Researcher: What surface of the target, a bacterial EthD domain-containing protein, does this nanobody cover?

Target sequence: MSYAYLVIYEGRCENPDLFLDYYVSEHLPIVWTFPKIRRVEVHRNVESKNFFMMTRLTFATLEDLRAALESPQREKAKADMAKFPAFRGEVRRHTVEILDVVRKKL

Starting nanobody: QLQLVESGGGLVQAGGSLRLSCTASGSVYLMGWFRQGPGKEREFVAVIKWRSGSTYYVDSVKGRFTISRDNAKNTLYLQMNSLKSEDTAVYYCAAISSSLSYIDDYWGKGTRVTVSS

This is the structural model for those sequences.
Amino acid sequence: MSYAYLVIYEGRCENPDLFLDYYVSEHLPIVWTFPKIRRVEVHRNVESKNFFMMTRLTFATLEDLRAALESPQREKAKADMAKFPAFRGEVRRHTVEILDVVRKKL
Amino acid sequence: QLQLVESGGGLVQAGGSLRLSCTASGSVYLMGWFRQGPGKEREFVAVIKWRSGSTYYVDSVKGRFTISRDNAKNTLYLQMNSLKSEDTAVYYCAAISSSLSYIDDYWGKGTRVTVSS
Repeated sequence: MSYAYLVIYEGRCENPDLFLDYYVSEHLPIVWTFPKIRRVEVHRNVESKNFFMMTRLTFATLEDLRAALESPQREKAKADMAKFPAFRGEVRRHTVEILDVVRKKL
Repeated sequence: QLQLVESGGGLVQAGGSLRLSCTASGSVYLMGWFRQGPGKEREFVAVIKWRSGSTYYVDSVKGRFTISRDNAKNTLYLQMNSLKSEDTAVYYCAAISSSLSYIDDYWGKGTRVTVSS
């Protein structure tokens, strides 16, 4: 089993391309420093303007996820939000278990 | 699919130096180095923001390791100086591709660094 932290950007972004450029080039490098992080994904909503983007951070255990959320590295990521390009809305956060209901042999 | 090819690993005495290289087969937003020591979890080492050139390092390598890139060659480097036995690990190149509609990280196969006393 693995666990993910979902960060959902609900609302409107005046310049989505500028936001994404900053987010991946400046913000995600901080996220990569999170203790025991296994994977970082950014998903763009292509059909709706109610949320425009979601980031999924994957960890091996719930303990690892919780420790990362309490880390100085996470505090730096939260502080970096002040530098985001214009975004009007709310950031929703969820901790989820990833259930492997379909597997493809690798 | 983005491919990452590492090189430059080897055996070196404590106090010595090595330079690692990693070439990416496509466009990237950022690249970095991770490592996995014997019996340990993989850990972050250094990252460089591909466009700005800004860098971050894990505390244990600050002042000893320098991450850099050559945009024209699409190549990442890690200059490792003043090596210690605790730097012994398989070093992995990692990148976030700029060529996909969603963003995910990619990993190389790794290059082994052994620091002998």

Modeller: It covers a helical patch with hydrophobic Val24, Leu28, Pro29 and Trp32, flanked by acidic Asp21 and Glu26 and by basic Arg39. Numbering is sequential along each chain, without an antibody scheme. All structures and binding outcomes here are computational estimates, and none has been measured.

Researcher: What does phenylalanine in place of the binder's Asp104 do?

Modeller: The mutant is predicted to bind worse. Aspartate forms a salt bridge with target Arg39, which phenylalanine cannot do, but the mutant has no reliable pose, so the cause is uncertain. The parent sequence, meaning the best design so far, changes only when a mutant beats it.

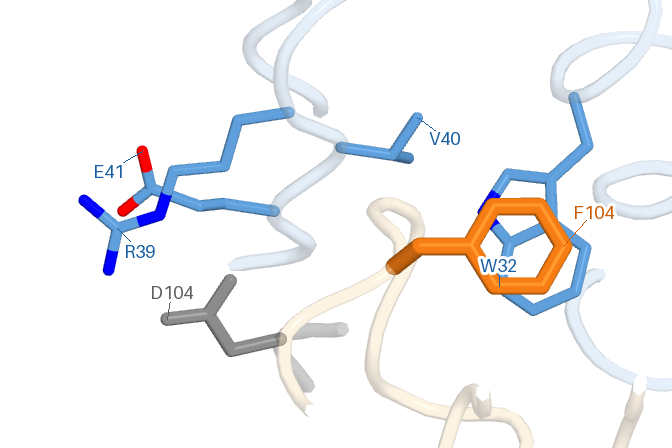
Phenylalanine (new, orange) in place of Asp104 (old, gray), overlaid on the earlier pose, with target Arg39 and Glu41 in blue. These views use one predicted model apiece and draw its polar contacts as dashes; the description keeps to bonds found in a majority of the models.

Researcher: And glutamate in place of Asp105?

Modeller: It is far superior by the score and joins the parent sequence. Like aspartate, it touches target Trp32 and Arg39 and hydrogen-bonds to the Val40 backbone. It adds a hydrogen bond to Trp32 and packing against Val40, while binder Phe44 and Tyr56 gain contacts. The longer side chain may help in this setting.

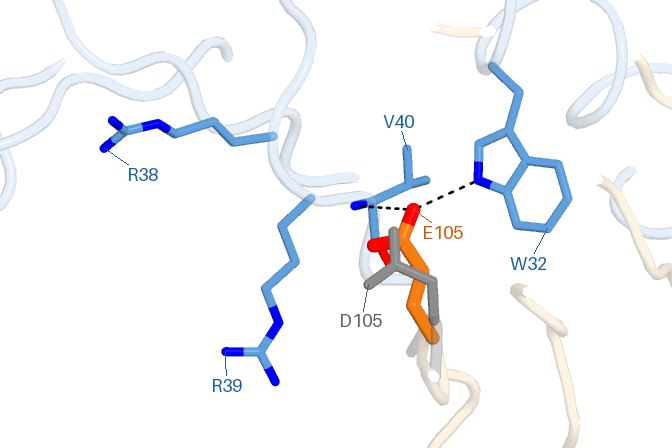
Glutamate in place of Asp105, with target Trp32, Arg39 and Val40.

Researcher: What about glutamate in place of Val47?

Modeller: Predicted binding is far worse. Valine, in the nanobody's framework, rests against target Pro29 and Trp32. Burying a charge there is probably costly, though there is no trustworthy pose to confirm it.

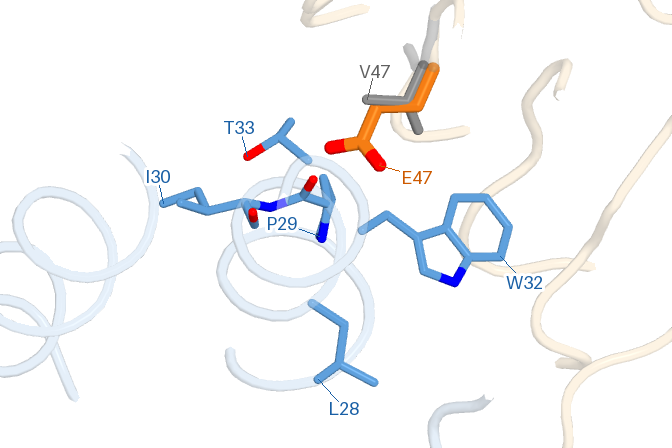
Glutamate in place of Val47, overlaid on the earlier pose, with target Pro29 and Trp32.

Researcher: Tryptophan in place of Leu30, with tyrosine in place of Glu105?

Modeller: That pair is far inferior by the score. The pose shifts, and binder residue 30 trades target Leu28, Pro29 and Trp32 for Val24 alone. Tyrosine touches Trp32 but loses glutamate's hydrogen bonds, and binder Arg51 loses its salt bridge to target Asp21. Either ring may be too bulky.

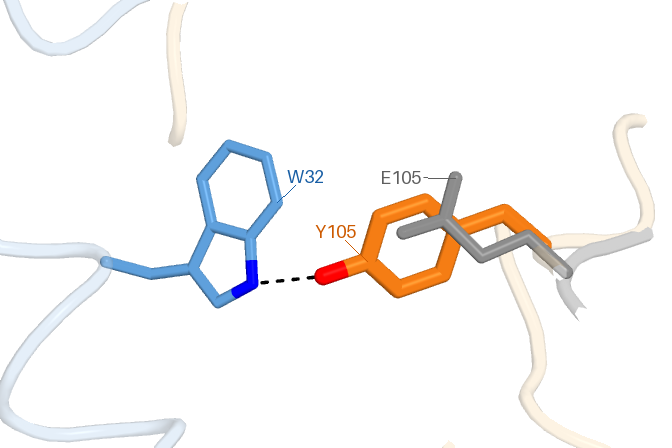
Tyrosine in place of Glu105, with target Trp32 and the old binder overlaid on the new pose.

Researcher: How does phenylalanine in place of Leu30 fare?

Modeller: It is predicted to bind better, and the edit is kept. The ring retains leucine's contacts with target Leu28, Pro29 and Trp32 and reaches Val24 too. Fuller coverage of this hydrophobic patch seems to outweigh the hydrogen bonds lost between binder Ser52 and target Glu26.

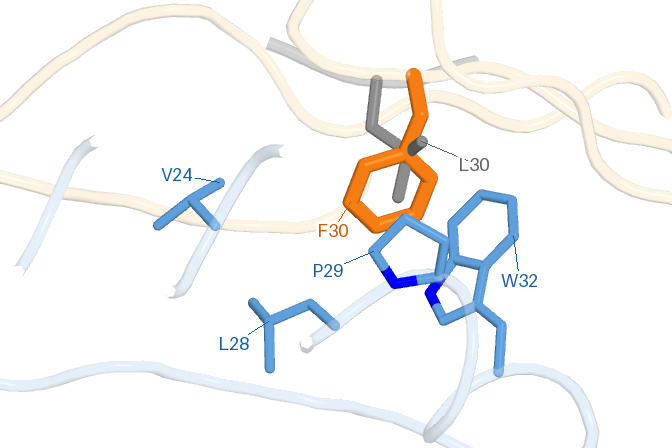
Phenylalanine in place of Leu30, with target Val24, Leu28, Pro29 and Trp32.

Researcher: Arginine in place of Lys49, with leucine in place of Glu105?

Modeller: This mutant is predicted to bind far worse. Arginine keeps lysine's salt bridge to target Glu26 and gains Tyr22 and Asp80 as partners, but approaches the target's positive Lys83. Leucine loses the hydrogen bond to target Trp32, and binder Phe30 and Val47 lose some packing. Neither edit can be blamed alone.

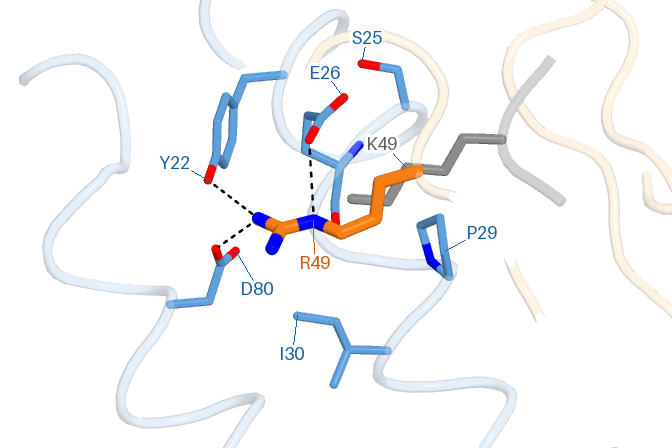
Arginine in place of Lys49, with target Tyr22, Glu26 and Asp80.

Researcher: What about serine in place of Asp104?

Modeller: Predicted binding is about the same, so aspartate stays. In this parent sequence it only grazes target Arg39, and serine makes no lasting contact, suggesting the charge is dispensable.

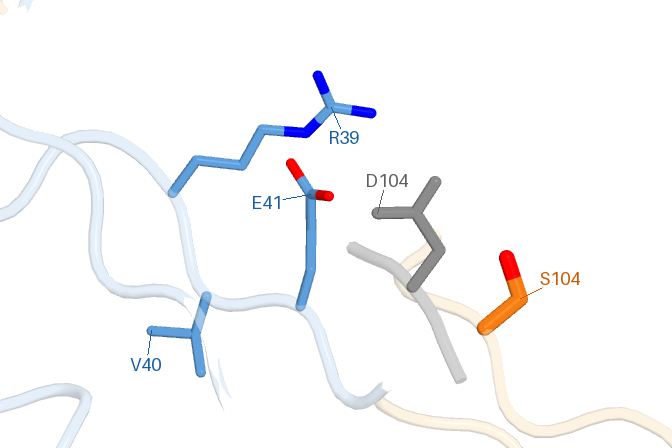
Serine in place of Asp104, with target Arg39, Val40 and Glu41.

Researcher: Valine in place of Ile96, with asparagine in place of Ser97?

Modeller: The pair is superior by the score, and both edits are carried forward. In the binder's third hypervariable loop, residue 96 touches target Trp32 before and after, while residue 97 has no stable partner either way. The contacts do not explain the gain or show which edit matters.

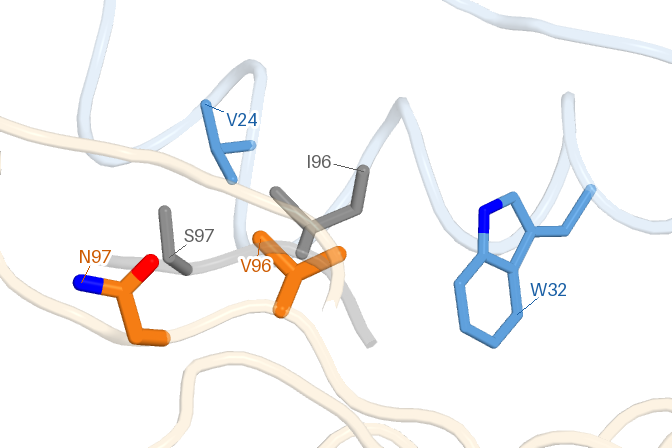
Valine in place of Ile96 and asparagine in place of Ser97, with target Val24 and Trp32.

Researcher: Isoleucine in place of Phe30, with lysine in place of Ser52?

Modeller: Together they are predicted to bind far worse. Isoleucine keeps most of the ring's contacts but exchanges target Val24 for Ser25. Lysine forms a salt bridge with target Glu26, which serine hardly reaches. Losing the ring may cost more than the bridge returns, but the edits are not separated.

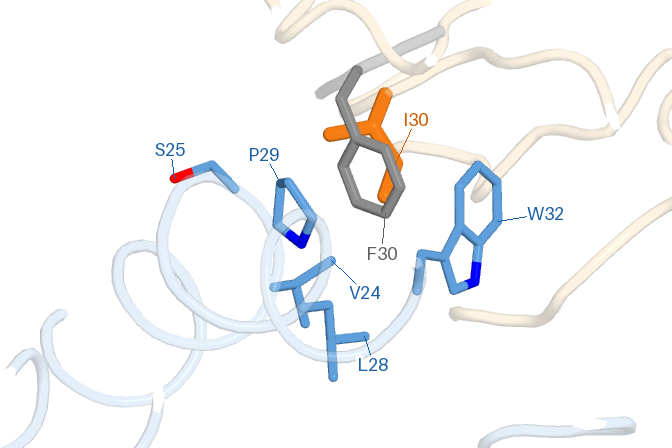
Isoleucine in place of Phe30, with target Val24, Ser25, Leu28, Pro29 and Trp32.

Researcher: And tryptophan in place of Glu105?

Modeller: By the score, it is far inferior. Glutamate now simply lies against target Trp32, while tryptophan touches both Trp32 and Val40. Those contacts do not explain the drop, though a large ring may fit poorly here.

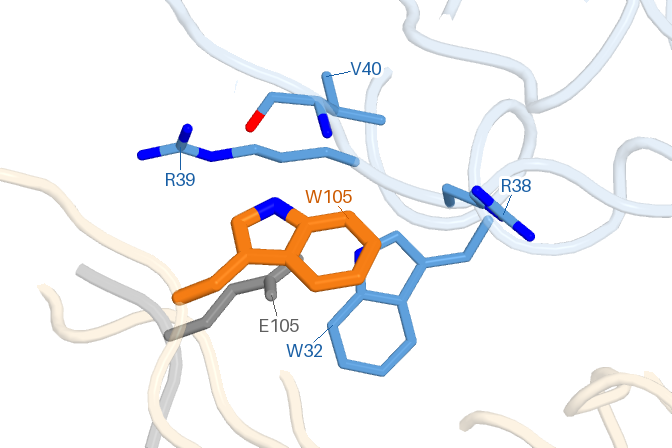
Tryptophan in place of Glu105, with target Trp32, Arg39 and Val40.

Researcher: What does phenylalanine in place of Tyr29 do?

Modeller: It leaves predicted binding essentially unchanged, and tyrosine stays. Both rings lie against target Asp21, Val24 and Ser25. The hydroxyl's hydrogen bond to Asp21 disappears, perhaps offset by new contacts from binder Lys49, Arg51 and Leu100.

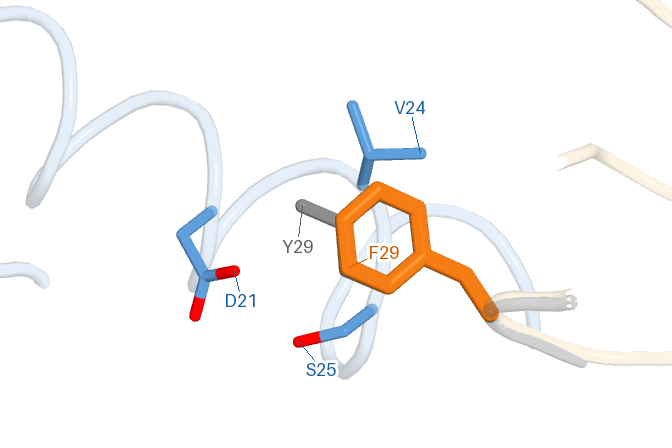
Phenylalanine in place of Tyr29, with target Asp21, Val24 and Ser25.

Researcher: Asparagine in place of Phe30?

Modeller: The prediction is far worse binding. Asparagine hydrogen-bonds to the backbone of target Val24 and still touches Pro29, but gives up the ring's packing against Val24, Leu28 and Trp32. A small polar group apparently cannot replace that hydrophobic cover.

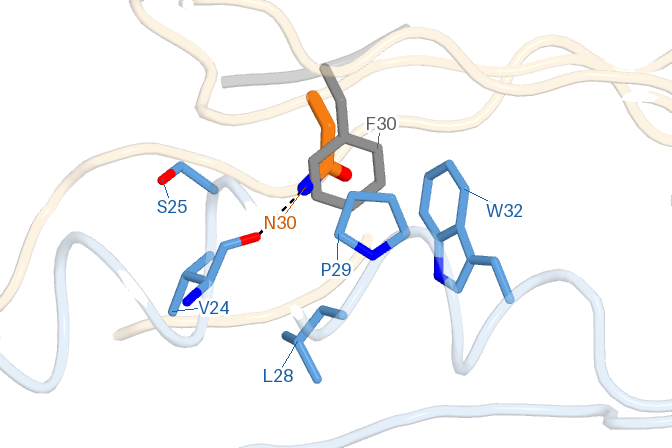
Asparagine in place of Phe30, with target Val24, Leu28, Pro29 and Trp32.

Researcher: And asparagine in place of Tyr29?

Modeller: That is roughly level by the score and is not kept. Asparagine loses target Asp21 but still touches Val24, and it hydrogen-bonds to Ser25. This binder position seems much more tolerant than its neighbour.

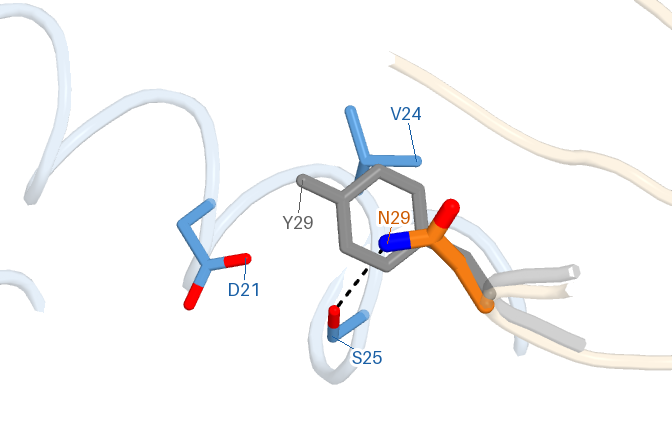
Asparagine in place of Tyr29, with target Asp21, Val24 and Ser25.

Researcher: Histidine in place of Arg51, with tyrosine in place of Glu105?

Modeller: The mutant is far inferior by the score. Histidine loses arginine's salt bridge to target Asp21, while tyrosine hydrogen-bonds to target Trp32 and adds packing against Arg39 and Val40. The lost bridge, the added bulk or both could be responsible.

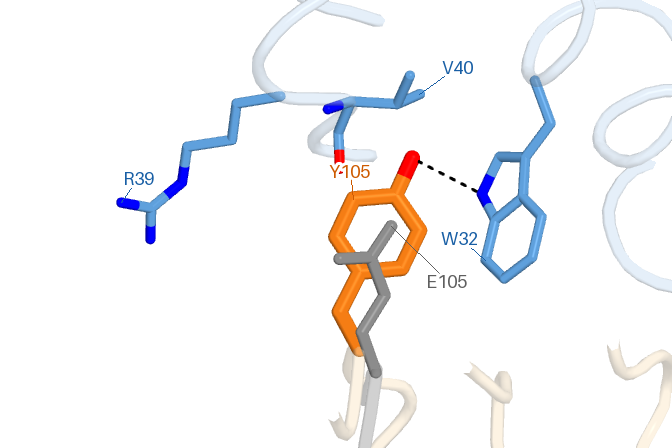
Tyrosine in place of Glu105, with target Trp32, Arg39 and Val40.

Researcher: Tyrosine in place of Lys49, with tyrosine in place of Ile103?

Modeller: This combination is predicted to bind far worse. Binder residue 49 still touches target Glu26 and Pro29 but no longer forms a salt bridge. Binder residue 103 keeps target Val24 and loses Leu20. Either loss could matter.

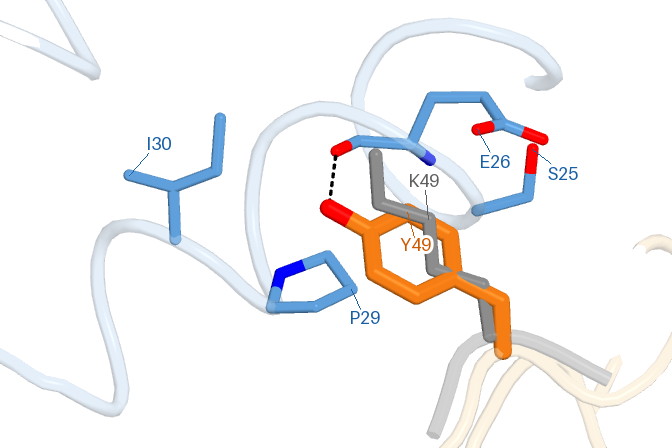
Tyrosine in place of Lys49, with target Ser25, Glu26 and Pro29.

Researcher: What about aspartate in place of Glu105?

Modeller: It is predicted to bind about equally well, so glutamate stays. Aspartate loses the contact with target Trp32, while binder Lys49 gains a hydrogen bond to the backbone of target Glu26. Glutamate's large earlier advantage thus seems to depend on the surrounding sequence.

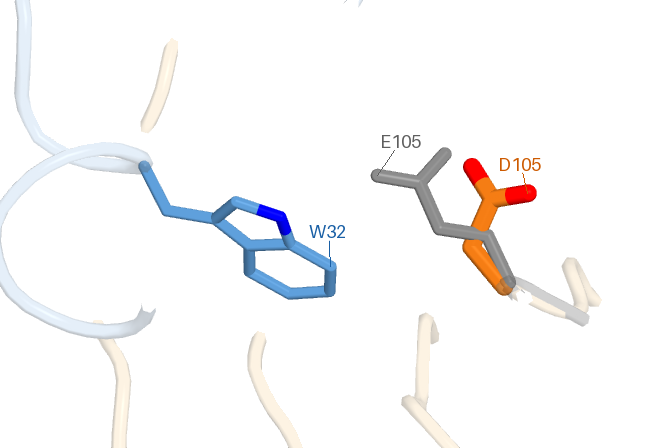
Aspartate in place of Glu105, with target Trp32.

Researcher: Which design is best overall?

Modeller: The one carrying Phe30, Val96, Asn97 and Glu105. It is predicted to bind far better than the start, and its interface is modelled with confidence.

Its sequence: QLQLVESGGGLVQAGGSLRLSCTASGSVYFMGWFRQGPGKEREFVAVIKWRSGSTYYVDSVKGRFTISRDNAKNTLYLQMNSLKSEDTAVYYCAAVNSSLSYIDEYWGKGTRVTVSS

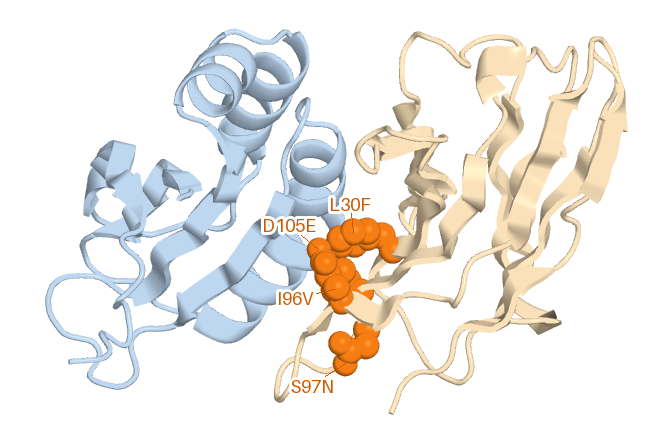
The final complex, with the target pale blue, the binder pale orange and side chains that differ from the start as orange spheres.

Researcher: So what does this target want from a binder?

Modeller: The predictions favor hydrophobic cover over target Val24, Leu28, Pro29 and Trp32. Phenylalanine at binder position 30 spans that patch, while binder Phe34, Phe44, Val47, Ala94 and Val96 gather around Trp32. At the edges, the best design pairs binder Lys49 with target Glu26, Arg51 with target Asp21, and Ile103 with target Leu20 and Val24, although no single edit isolates their value.

Binder position 105 does best with glutamate or, in the final setting, aspartate. Position 29 tolerates phenylalanine or asparagine, and 104 tolerates serine. The predictions argue against a small polar residue at 30, an acid at 47, phenylalanine at 104 and a large ring at 105, even where the edit adds a contact.